# Shaping a minibinder against alanine racemase

The target is an alanine racemase from Veillonellaceae, or possibly one domain of it. Enzymes of this family interconvert L- and D-alanine.

Target sequence: MKTATVPIGYADGWHRSLTNKGVVLINGKRCPIVGRICMDQFMVACDDEVRPGDEVVLMGKQGEEEITVDEVSAAAETIPHEIMCDLKRIPRVFVEK

Starting binder, 81 residues: MSVYLLPKGYRAIAFVERINGYVLLLAEITAPDEDGTVIASVDREYPPSEVKTEGDLERVVEEFREAVREAVEAVLAALAQ

A model of the two together, with the target as the first chain:
Amino acid sequence: MKTATVPIGYADGWHRSLTNKGVVLINGKRCPIVGRICMDQFMVACDDEVRPGDEVVLMGKQGEEEITVDEVSAAAETIPHEIMCDLKRIPRVFVEK
Amino acid sequence: MSVYLLPKGYRAIAFVERINGYVLLLAEITAPDEDGTVIASVDREYPPSEVKTEGDLERVVEEFREAVREAVEAVLAALAQ
Repeated sequence: MKTATVPIGYADGWHRSLTNKGVVLINGKRCPIVGRICMDQFMVACDDEVRPGDEVVLMGKQGEEEITVDEVSAAAETIPHEIMCDLKRIPRVFVEK
Repeated sequence: MSVYLLPKGYRAIAFVERINGYVLLLAEITAPDEDGTVIASVDREYPPSEVKTEGDLERVVEEFREAVREAVEAVLAALAQ
């Protein structure tokens, strides 16, 4: 098992409650969060094809995979509005109905 | 929302936002200094008349992601020197 360090943490508003529950997308694959979400980083389990410059999708589409705000909020055991508000250091995404 | 893997404490964060039918796409690459200096950015804005379908949205998002990848690669190249 290989890991990648994603340079976003709870100081940036990425929910600590996603520890061991959330996923990200890298190279069109779902990569589970492993370990704790730290102040400014977290780790994901990944394959050996991950390189510097690769895109890590926290919310959105990559290839045929998609992570929605609903999925993130369910994993964090909260509502989508809270996820959006907590990302105040990163530009906000409004929920569209 | 995306983060790009960059060495030496650099961060690249990209997002897409929809407000009143407008599509806003912004990416910023920041240095690890105290001020978080923005060293590169990609900024796009589309009114509702230019993004009418899901296909339009997918197209503008893909074009944006390609521009961001180019900026990230330029930063990687600069860091290698």

The site spans the target's strand from G53 to M59, its stretch from A4 to D12, and its loop around I90 to V95. The binder's first strand pairs with the G53 to M59 strand through backbone hydrogen bonds. All structures here, and all verdicts on binding, come from computation rather than measurement.

Each variant is built on the current lead and compared with it. Target residues are marked as such; all others are the binder's.

## The third strand

Q: E28 has no steady contact with the target. What does E to T at position 28 do?

A: The modelled interface improves, and this variant becomes the current lead. T28 only grazes target V93, while S2 gains contact with target V57 and D43 with target F94. A short, uncharged side chain may sit more easily beside this nonpolar patch.

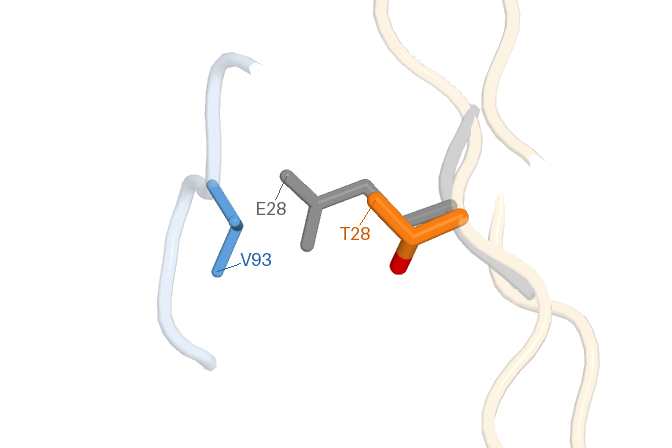
E to T at position 28 near target V93, with the old side chain gray, the new one orange and target residues blue. These views use one predicted model apiece and draw its polar contacts as dashes; the discussion ignores those that don't recur across predictions.

## The first and second strands

Q: L5 rests against target V56 and makes backbone hydrogen bonds with target G53 and D54; E17 forms a salt bridge with target R92. What follows from L to Q at position 5 with E to L at position 17?

A: The pair is predicted to weaken binding greatly, and no reliable bound arrangement emerges. Losing a hydrophobic contact, a charge pair or both could be responsible.

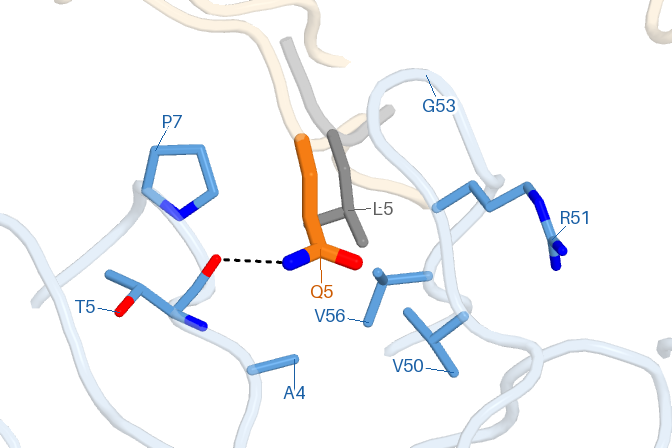
L to Q at position 5, with target V50, G53 and V56.

Q: Y4 lies against target E55 and hydrogen-bonds to it. R11 touches target P7, bonds to its backbone and pairs with target D12. How about Y to R at position 4 with R to K at position 11?

A: This variant underperforms badly in silico, and its placement on the target is uncertain. Lysine keeps the charge but offers fewer hydrogen-bonding options than arginine, though either change could be the cause.

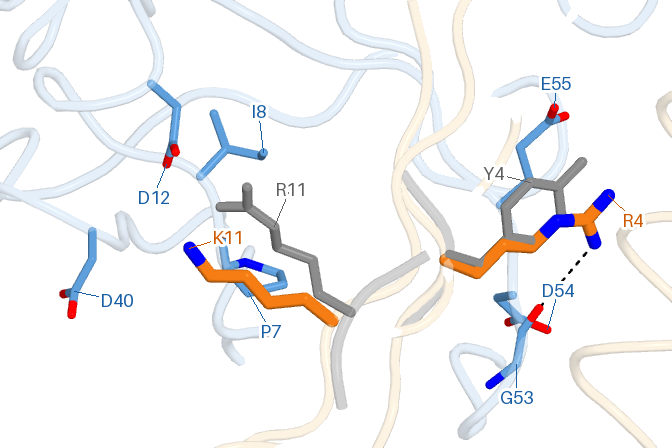
Y to R at position 4 and R to K at position 11, with target P7, D12 and E55.

Q: S2 hydrogen-bonds to target E55 and touches both it and target V57. What happens with S to F at position 2?

A: The change is expected to hurt. F2 touches the same residues but cannot make the hydrogen bond. Despite new contacts elsewhere, V3 loses target V6 and P7, and D43 loses target F94, suggesting that the ring shifts the binder.

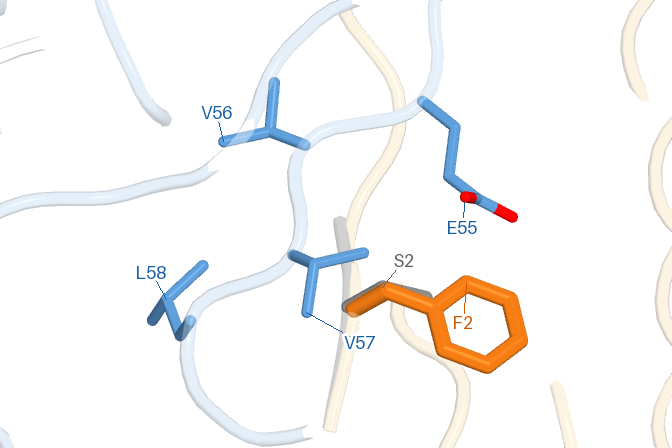
S to F at position 2, with target E55 and V57.

Q: With S2 still bonded to target E55, and R18 making no lasting target contact, what about S to R at position 2 with R to E at position 18?

A: The pair is predicted to strengthen binding, and both changes enter the current lead. R2 keeps touching target E55 and V57, forms a salt bridge with the former and reaches the backbone of target K61. E18 stays out of contact. Arginine's charge and reach are the likelier explanation, although neither change is tested alone.

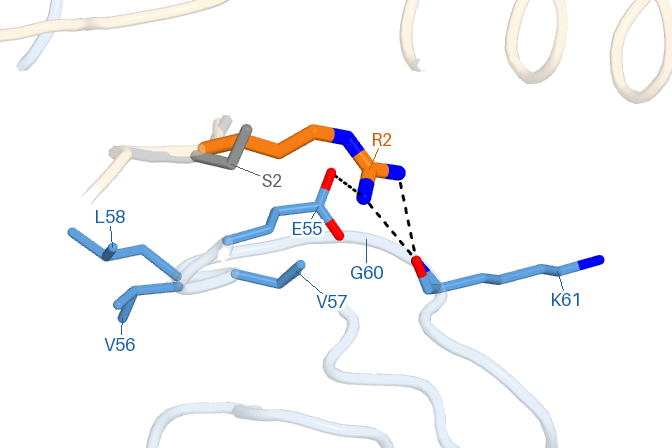
S to R at position 2, with target E55, V57 and K61.

## The first three strands

Q: L5 meets target V56, and T28 meets target V93. How does L to Y at position 5 with T to V at position 28 fare?

A: The modelled interface deteriorates sharply. Y5 keeps the backbone bonds but trades target V56 for target V50, R51 and P52. V28 turns to target F94, and L26 loses target V93 and F94. The tyrosine may be too large for leucine's place, though the valine could also contribute.

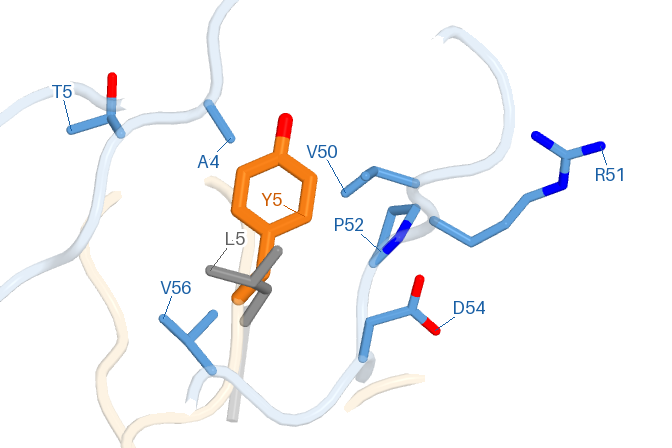
L to Y at position 5, with target V50, R51, P52 and V56.

Q: E17 pairs with target R92, and L26 lies against target R92, V93 and F94. What comes of E to D at position 17 with L to V at position 26?

A: The combination is predicted to be deleterious. D17 retains the salt bridge, but V26 has no steady hold on the target. That loss is a plausible cause, though the shorter acid may matter too.

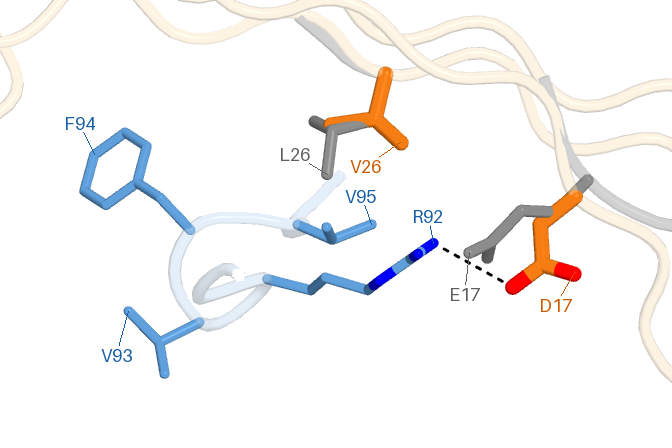
E to D at position 17 and L to V at position 26, with target R92, V93 and F94.

Q: R2 engages target E55, V57 and K61, while L5 sits against target V56. What is the effect of R to S at position 2 with L to I at position 5?

A: It is expected to hurt a great deal. S2 hydrogen-bonds to target E55 but gives up the salt bridge and the other partners. I5 keeps leucine's contacts and adds target P52, while I13 loses target I8 and L26 loses target V93. Both the missing arginine and isoleucine's different branching may contribute.

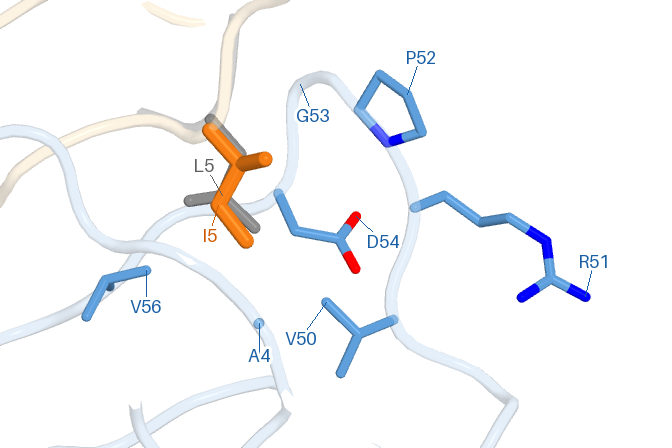
L to I at position 5, with target P52, G53, D54 and V56.

Q: Y4 touches and hydrogen-bonds to target E55. What does Y to R at position 4 do by itself?

A: It is predicted to weaken binding severely, leaving no dependable model of the complex. This change alone could therefore account for the earlier result with K11. The ring may supply a fit that charge cannot replace, especially as R2 and R65 already pair with target E55.

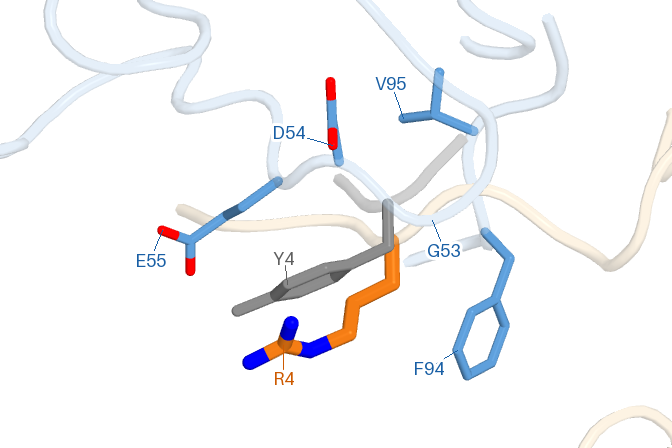
Y to R at position 4, with target D54, E55 and F94.

Q: L26 and T28 both touch the target loop around V93. What about L to K at position 26 with T to E at position 28?

A: The variant falls far behind in silico. Neither new residue keeps a steady contact, and M1 loses target I90. Long, charged side chains seem poorly suited here, consistent with the earlier gain from replacing E28.

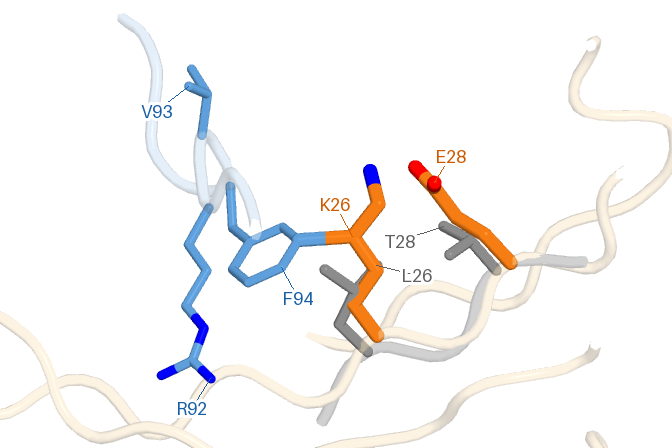
L to K at position 26 and T to E at position 28, with target R92, V93 and F94.

## The first strand, the helix and a loop

Q: R2 forms a salt bridge with target E55, and the binder's E54 forms one with target K61. How does R to F at position 2 with E to Y at position 54 compare?

A: The modelled interface deteriorates markedly. F2 still touches target E55 and V57, and Y54 hydrogen-bonds to target K61, but both salt bridges are gone. V3 again loses target V6 and P7, suggesting the same shift seen with phenylalanine before.

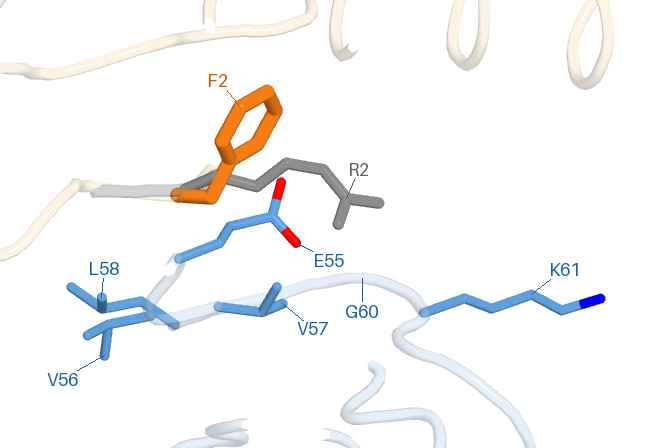
R to F at position 2, with target E55, V57 and K61.

Q: L5 contacts target V56, and R65 pairs with target E55. What follows from L to Q at position 5 with R to F at position 65?

A: The pair is predicted to be strongly deleterious, and the binder finds no convincing position. Both variants carrying Q5 behave this way, which suggests a polar side chain is unwelcome there, but each also removes a salt bridge.

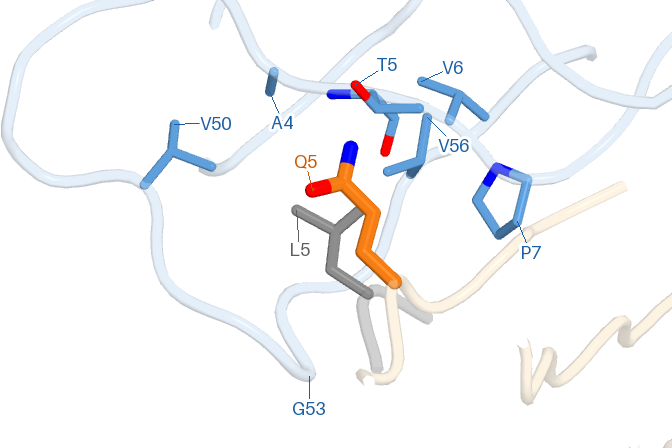
L to Q at position 5, with target V50, G53 and V56.

Q: T53, in a binder loop, has no lasting target contact. What does T to S at position 53 do?

A: It is predicted to be about neutral and is not carried forward. S53 also stays clear of the target, so the missing methyl group probably matters little.

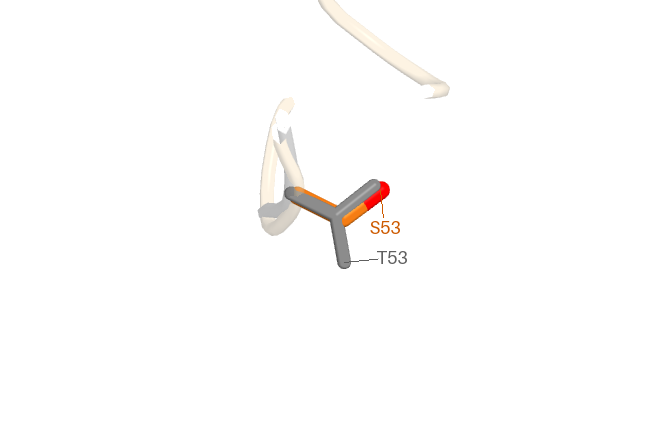
T to S at position 53, with no target residue close enough to be drawn.

Q: V3 nestles among target V6, P7, I8 and L58, with backbone bonding to target V56; E17 pairs with target R92. What about V to M at position 3 with E to D at position 17?

A: The changes are expected to hurt considerably. D17 keeps its salt bridge and M3 its backbone bonding, but M3 loses target V6, I13 loses target I8, and E58 loses its bridge to target K61. Methionine may fit less snugly than compact valine, although D17 appears in both this and an earlier setback.

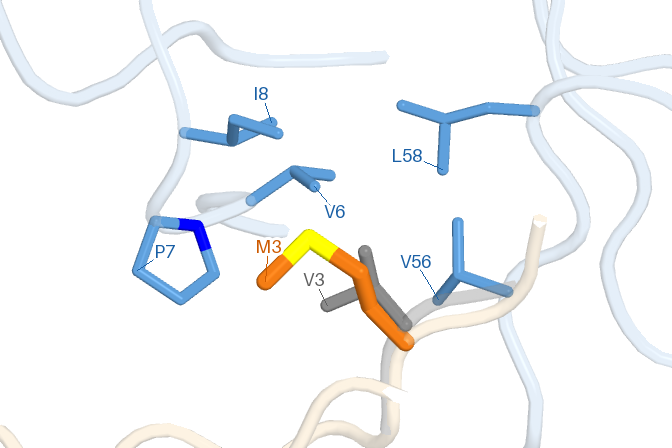
V to M at position 3, with target V6, P7, I8 and L58.

## The third strand and the helix

Q: L26 touches target R92, V93 and F94, while G55 in the binder's helix has no steady contact. What happens with L to T at position 26 and G to E at position 55?

A: This variant outperforms the current lead in silico and replaces it. T26 keeps target R92 and F94, L24 gains target F94, and D43 hydrogen-bonds to the backbone of target V95. The binder's new E55 makes no steady contact but may stabilize the helix better than glycine. Similarly sized valine lost contact at position 26, so size alone is no explanation, and the credit cannot be divided.

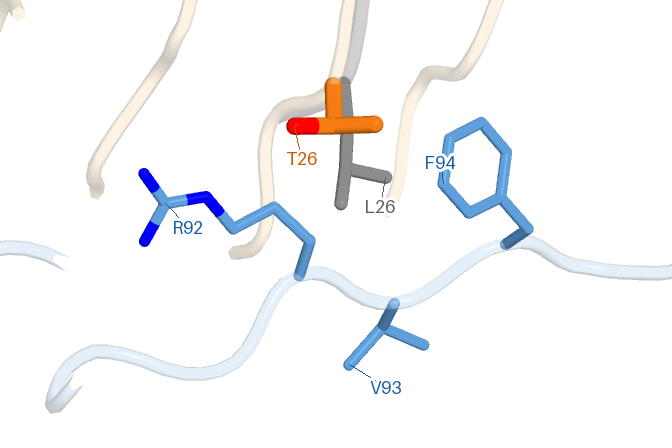
L to T at position 26, with target R92, V93 and F94.

Q: L76 rests against target P52. What does L to F at position 76 do?

A: The modelled interface deteriorates substantially. F76 still touches target P52, but V72 loses target G53 and L24 loses target F94. The bulkier ring may push the helix out of place.

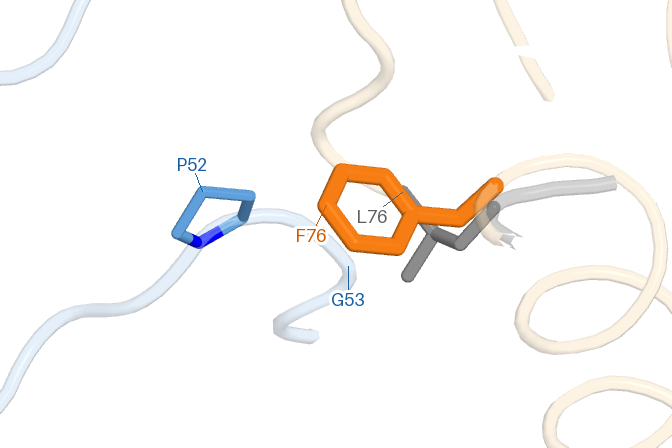
L to F at position 76, with target P52 and G53.

## The whole interface

The best design carries R2, E18, T26, T28 and E55. It far outperforms the starting binder in silico, and its interface is predicted with confidence.

Final sequence: MRVYLLPKGYRAIAFVEEINGYVLLTATITAPDEDGTVIASVDREYPPSEVKTEEDLERVVEEFREAVREAVEAVLAALAQ

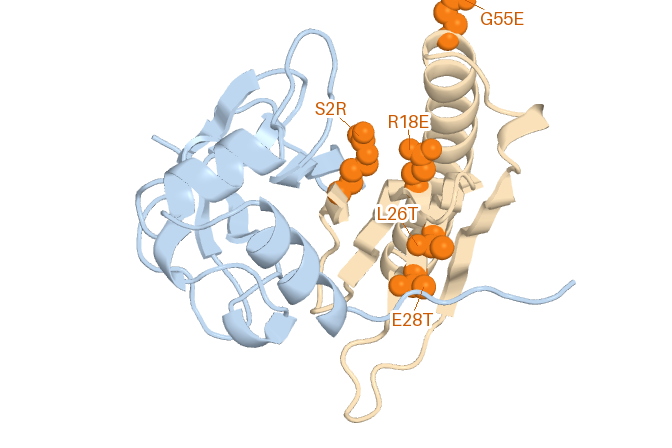
The final complex, with the target pale blue, the binder pale orange and side chains that differ from the start as orange spheres.

The predictions favor a first strand paired backbone to backbone with the target, with M1, compact V3 and L5 covering nonpolar surface, supported by I13 and F15 near target I90. They favor arginine at position 2 and tyrosine at position 4 beside target E55. The best design also keeps salt bridges from R11, E17, E54 and R65 to target D12, R92, K61 and E55 respectively, though none is tested alone.

Against the target loop from R92 to V95, the models prefer threonine at position 28 and, alongside the helix change, at position 26, with L24 and D43 adding contact. They disfavor phenylalanine at positions 2 and 76 and arginine at position 4. On evidence from paired changes, they also argue against replacing V3 or L5, or placing long, charged side chains at both positions 26 and 28.